The target is a DUF2716 domain-containing protein from Exiguobacterium.

Target sequence: MKPWSWIPMTQAEDKKIWHVIDQQFQFAPSTTVFPSYHAPSPFITYEVDYEKREEIEQMLKRILTDLTVEGKRVMALDWNHQGYWIDPRRPFLRNEEGDWMIPAVPDGDYSFFIASDFRWGYLGHPWEGSITLFGEDMISAFQGTEIFMNEIRRG

Starting minibinder: SEESEAEELEELFKEHLELLQKFSRKIFREIFVEGVAAGKIPKNEEEEDEKAEKIFEEVTAEAEKEGIEFDAEKLLRFLELLVKRQAKLEKARQ

Folding the sequences together gives this model.
């Protein structure tokens, strides 16, 4: 059995993390009211270009690696589903459908990639079709890429 | 009105959270991938309803197979409003 880069969170860890998300981001899932969360400043929200899924995946993995000290892990979250600790320096194994365990582009679920200390993050909103980047390090890293997506709000 | 439909969609969304845990990706792919990649965003209410009915048939067939309960009338209405909302958002992006 190969070691997974995606380490399942325990129920206790998941509950504690989502409690923080509920309080800190005022998470309120919705299909009609956006944004469903208040990201810490600074933040930028972009419209996702779903044709660039693979480019976004490659770039996100690189950014997560660059922003995460060796030996530390990133929280990869999917609202109401199994969350994971990830070591971005390991190969991201794909599930049977050929996808990351938590998708880099929001494809029907809220998918979040957040530093373990909450200093930066990447928040996917499926029904708006957007990603919100927060924290200067995450924003600067993403803006240094060749990936273009339309900005829809910032704070 | 659009405000009334938005309130109705929000209520139906909350009522279908368990179903969405299983089917949200399937629903999204039917609405978005086929719309975005193929330029097949529903252009009018008739096309929106056809899309919603297609998704309804696929979701209910699988839900029945897996023993997931649903109210057919409410689920179809939920899908109709969701398709309409998503089509509106995608048109605004163009």

All structures and binding outcomes here are computed predictions, and none has been measured in an assay.

Problem: What does L9->A/L20->M, in the binder's first helix, do to the starting design?

Solution: It scores above the start and is carried forward. Binder L9 lay against target T31 and T32, whereas the smaller alanine only grazes T32. Position 20, previously without a stable partner, now reaches target W127 with a flexible methionine. Either replacement could account for the gain.

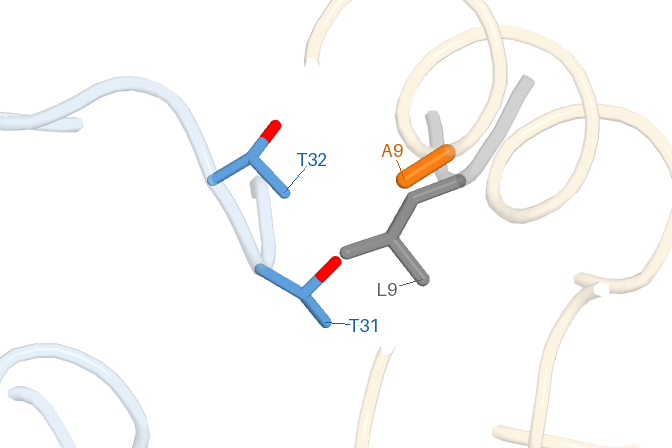
Binder L9->A beside target T31 and T32, with the old side chain gray, the new one orange and target residues blue. Dashes in these pictures mark polar contacts in a single prediction; the text follows the consensus of the predictions, so the two can differ.

Problem: How does the binder take E2->D/H16->Y in helix 1 with L82->K in helix 4?

Solution: This step scores far below the best design so far, and no reliable binding arrangement emerges. Binder E2 and H16 had no lasting contacts, but L82 rested on target T31 and W127. A charge in that snug spot may be costly, though the other replacements could contribute.

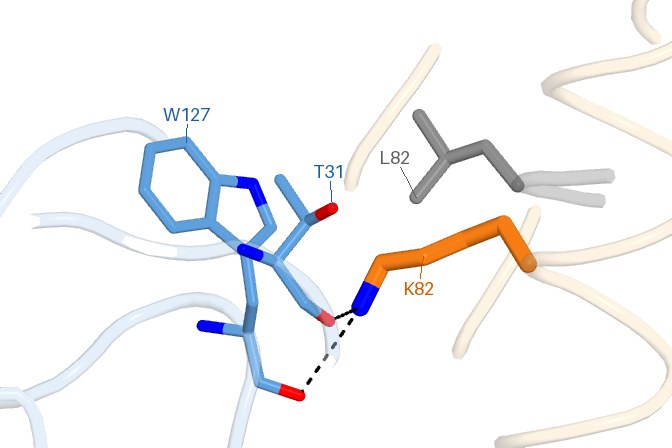
Binder L82->K near target T31 and W127.

Problem: What about I41->V/P42->A/E80->K, in the binder's helix 2, the following loop and helix 4?

Solution: The variant scores far above the best design so far and takes its place. None of these positions steadily touches the target before or after, so their contacts cannot explain it. The binder shifts, perhaps because losing proline frees the loop. Its E10 gives up hydrogen bonds to target S30 and T32, while its A9 backbone and L12 side chain engage target T31.

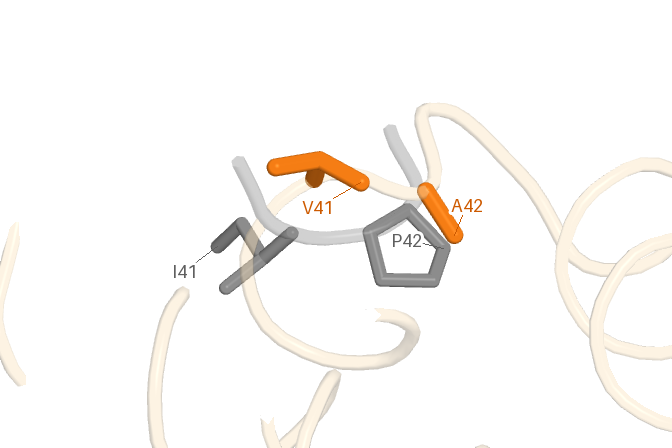
Binder I41->V/P42->A, with the old binder overlaid on the new pose.

Problem: What happens when A9->L/M20->L restores the original leucines in binder helix 1?

Solution: The reversal scores far below the best design so far, so A9 and M20 stay. Binder L9 touches target T31 and T32 but lacks alanine's backbone hydrogen bond. L20 loses the hold that M20 now has on target N80, H81 and D109. The binder moves, suggesting that alanine, methionine or both help seat this helix.

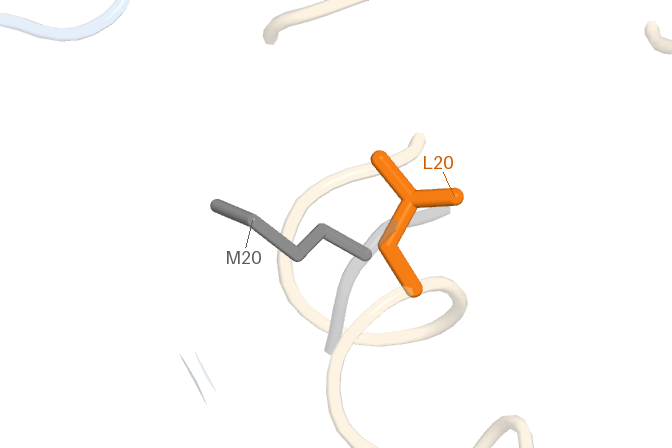
Binder M20->L, with the old binder superimposed on the new pose.

Problem: Where does R25->L/L89->K/R93->Q, across binder helices 2 and 4, land?

Solution: It scores far below the best design so far, with no dependable placement. The replacements remove the charges that pair binder R25 with target D78 and binder R93 with target E47. They also put a charge where binder L89 met target F34 and E128. Any of these could hurt.

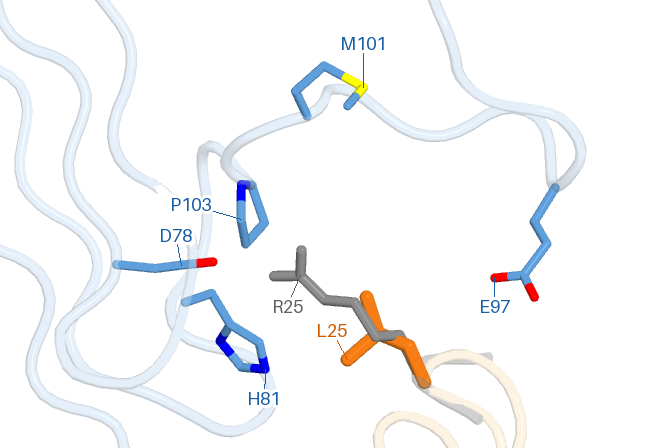
Binder R25->L on the earlier pose, with target D78, H81 and E97.

Problem: And L17->Y/R25->E/K40->T, in the binder's first two helices?

Solution: This set scores far below the best design so far, and its position is uncertain. Binder L17 leaned on target W79, while R25 and K40 formed salt bridges with target D78 and E47. Glutamate would probably repel D78, threonine cannot supply lysine's charge, and tyrosine may crowd W79.

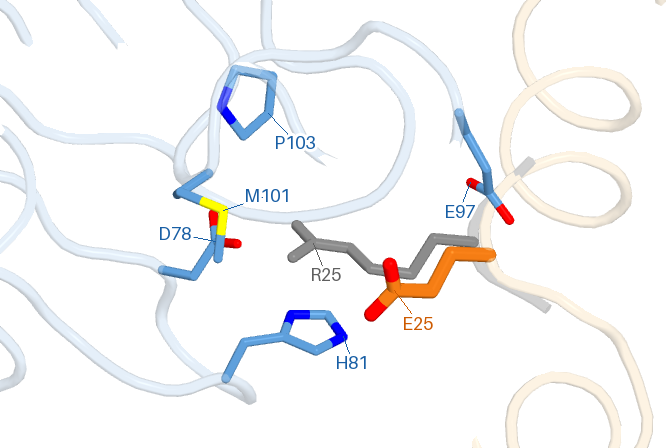
Binder R25->E on the earlier pose, near target D78, H81 and M101.

Problem: What comes of K26->V/V36->T in binder helix 2?

Solution: The pair scores far below the best design so far. Binder K26 lay along target E97 and made a backbone hydrogen bond to it, while V36 brushed target Y50. Neither new residue keeps a steady contact. The binder also shifts, and its A9 and L12 leave target T31, so the cost may extend to helix 1.

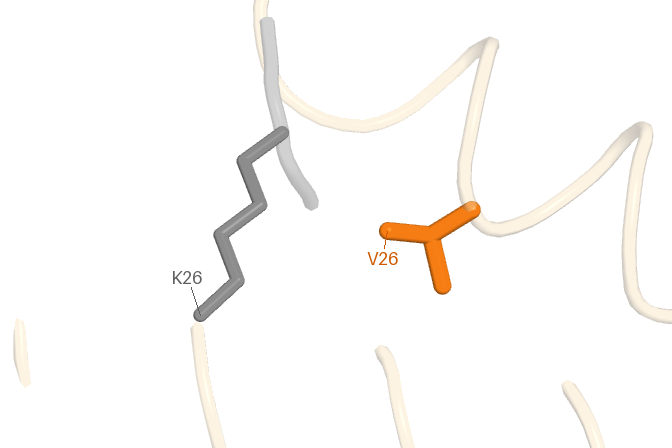
Binder K26->V, with the old binder overlaid on the new pose.

Problem: How does F13->W/R25->E/R93->E fare, spanning binder helices 1, 2 and 4?

Solution: It scores far below the best design so far and yields no trustworthy complex. Binder F13 nestled among target P29, T31, W79 and W127, where tryptophan may be too large. Both arginines faced target acids, so reversing their charges plausibly turns attraction into repulsion.

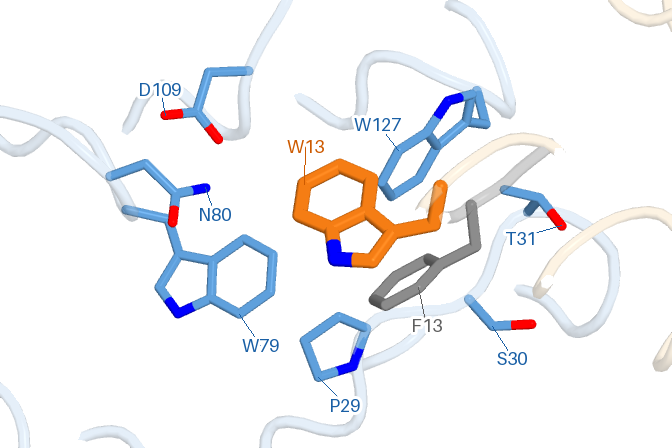
Binder F13->W on the earlier pose, among target P29, T31, W79 and W127.

Problem: What is the effect of F28->Y/K40->I/L89->N in binder helices 2 and 4?

Solution: The result scores far below the best design so far, with its docking unresolved. Binder F28 sat against target G108, possibly leaving little room for a hydroxyl. Isoleucine cannot keep the salt bridge to target E47, and polar asparagine is a less natural partner for target F34. Their individual costs are unknown.

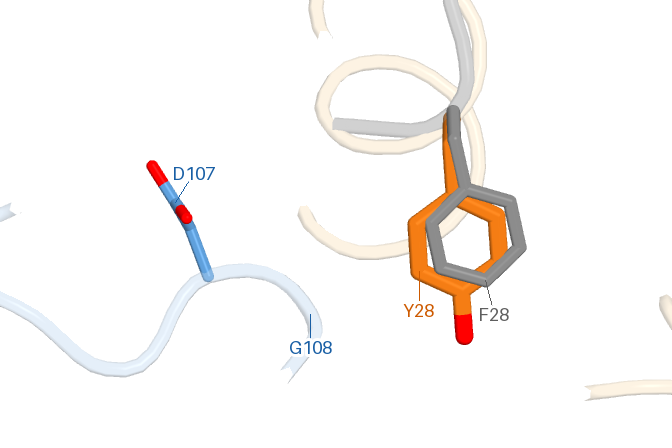
Binder F28->Y on the earlier pose, beside target D107 and G108.

Problem: How about R25->K/L89->V, in the same two binder helices?

Solution: Although charge and hydrophobic character are preserved, this scores far below the best design so far. Binder R25 bridged to target D78 and lay against H81, but lysine only skims D78 and M101. Binder V89 keeps target F34 but loses E128. Reach and shape seem to matter at one or both sites.

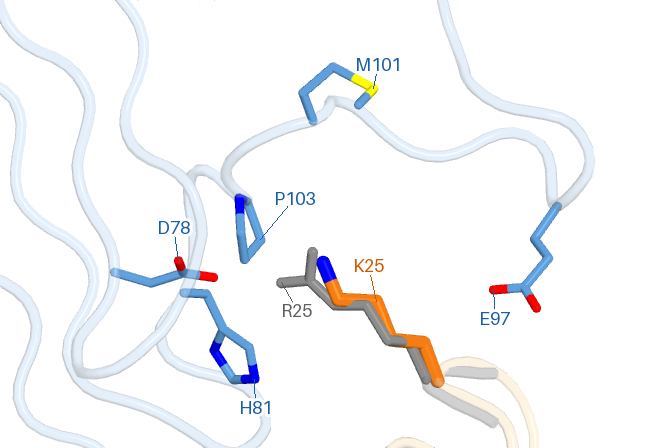
Binder R25->K with target D78, H81 and M101.

Problem: What follows from A9->G/L12->I/L89->E in binder helices 1 and 4?

Solution: This step scores far below the best design so far and cannot be placed reliably. Binder A9 and L12 both engaged target T31, and glycine and isoleucine, being less favorable in helices, may unsettle that stretch. Binder E89 would bring a negative charge beside target F34 and the acidic E128.

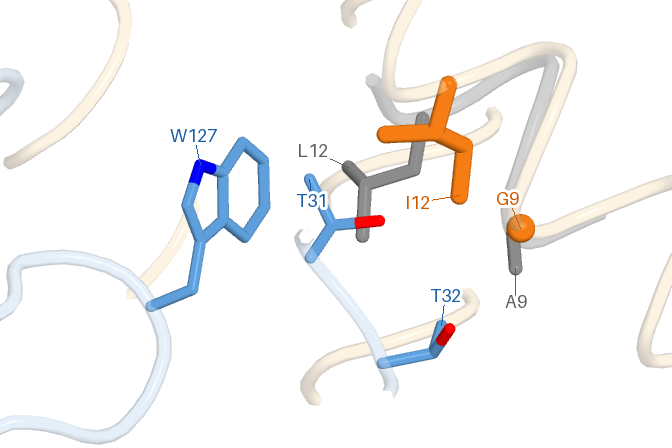
Binder A9->G/L12->I near target T31, T32 and W127.

Problem: How does the binder respond to F13->S/R85->H/R93->W, again in helices 1 and 4?

Solution: It scores far below the best design so far. In a shifted pose, serine retains only a faint touch on target T31, giving up phenylalanine's aromatic neighbors. Binder W93 still meets target E47 but cannot form a salt bridge. Binder H85 keeps target T32 and adds F34, apparently too little to compensate.

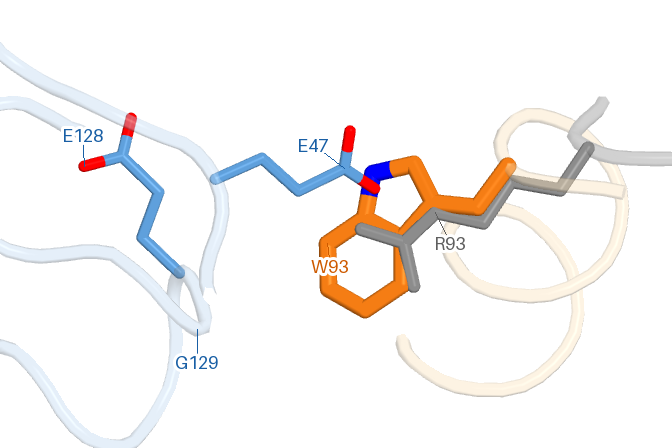
Binder R93->W near target E47, E128 and G129, with the old binder overlaid on the new pose.

Problem: What does S24->V/R93->M do, in the binder's first connecting loop and helix 4?

Solution: The variant scores far below the best design so far, with no convincing pose. Binder S24 only grazed target E97, though valine might strain the loop. Methionine is long, but cannot reproduce arginine's salt bridge to target E47 or its hydrogen bond to the E128 backbone.

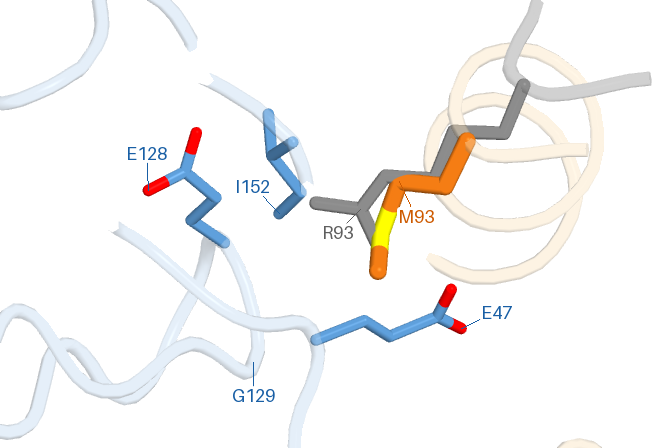
Binder R93->M on the earlier pose, with target E47, E128, G129 and I152.

Problem: Where does R29->K/F32->R/R93->K, in binder helices 2 and 4, come out?

Solution: Together these score far below the best design so far. The binder shifts, and its K29 lacks arginine's salt bridge to target D99. Binder F32 covered target D107, G108 and P126, whereas R32 rests on Y50 instead. Binder K93 touches target E47 without bridging to it, hinting that positive charge alone is insufficient.

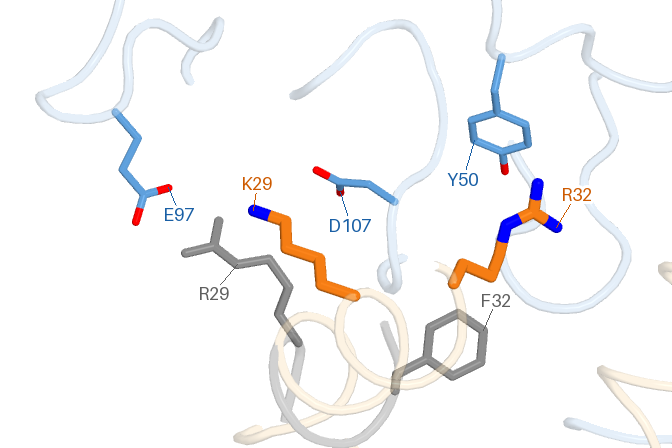
Binder R29->K/F32->R near target Y50, E97 and D107, with the old binder overlaid on the new pose.

Problem: What happens with R25->Q/K26->F, neighbors in binder helix 2?

Solution: They score far below the best design so far, leaving the binding arrangement uncertain. Binder R25 and K26 faced target D78 and E97. Neutralizing both probably makes a poorer match for this acidic surface.

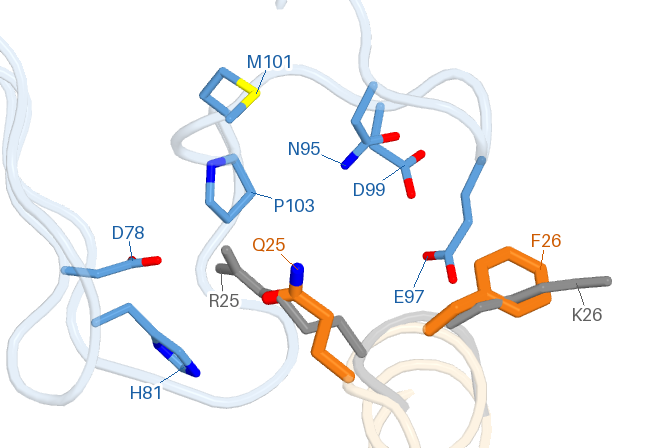
Binder R25->Q/K26->F on the earlier pose, with target D78, H81, E97 and D99.

The best design overall comes from the third step, carries L9->A/L20->M/I41->V/P42->A/E80->K, and scores far above the start in predicted binding.

Final sequence: SEESEAEEAEELFKEHLELMQKFSRKIFREIFVEGVAAGKVAKNEEEEDEKAEKIFEEVTAEAEKEGIEFDAEKLLRFLKLLVKRQAKLEKARQ

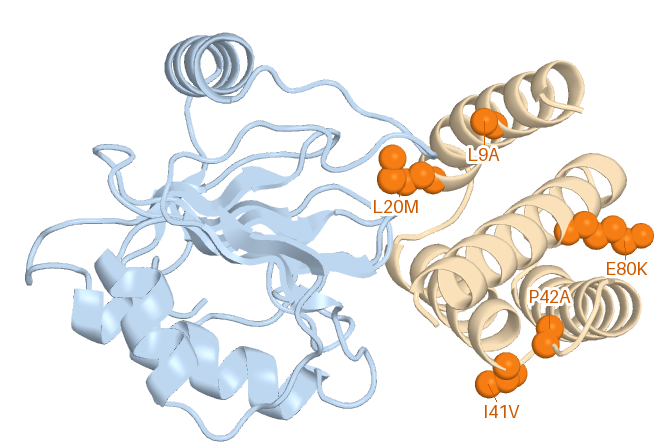
The final complex, with the target pale blue, the binder pale orange and side chains that differ from the start as orange spheres.

The predictions favor a binder that meets this target's acids with long, positive side chains: R25 for target D78, R29 for D99, and K40 and R93 for E47. They also favor hydrophobic packing, with binder F13 against target W79 and W127, binder F28 and F32 over target G108, and binder L89 on target F34. In binder helix 1, small A9 with flexible M20 is preferred to the leucines. The binder's V41, A42 and K80 help as a group, apparently indirectly.

Every step combines replacements, so preferences at single positions remain inferences. With that caution, the predictions argue against neutralizing or reversing the binder's interface arginines, treating lysine as their equal, or putting polar or shorter side chains at its hydrophobic contacts.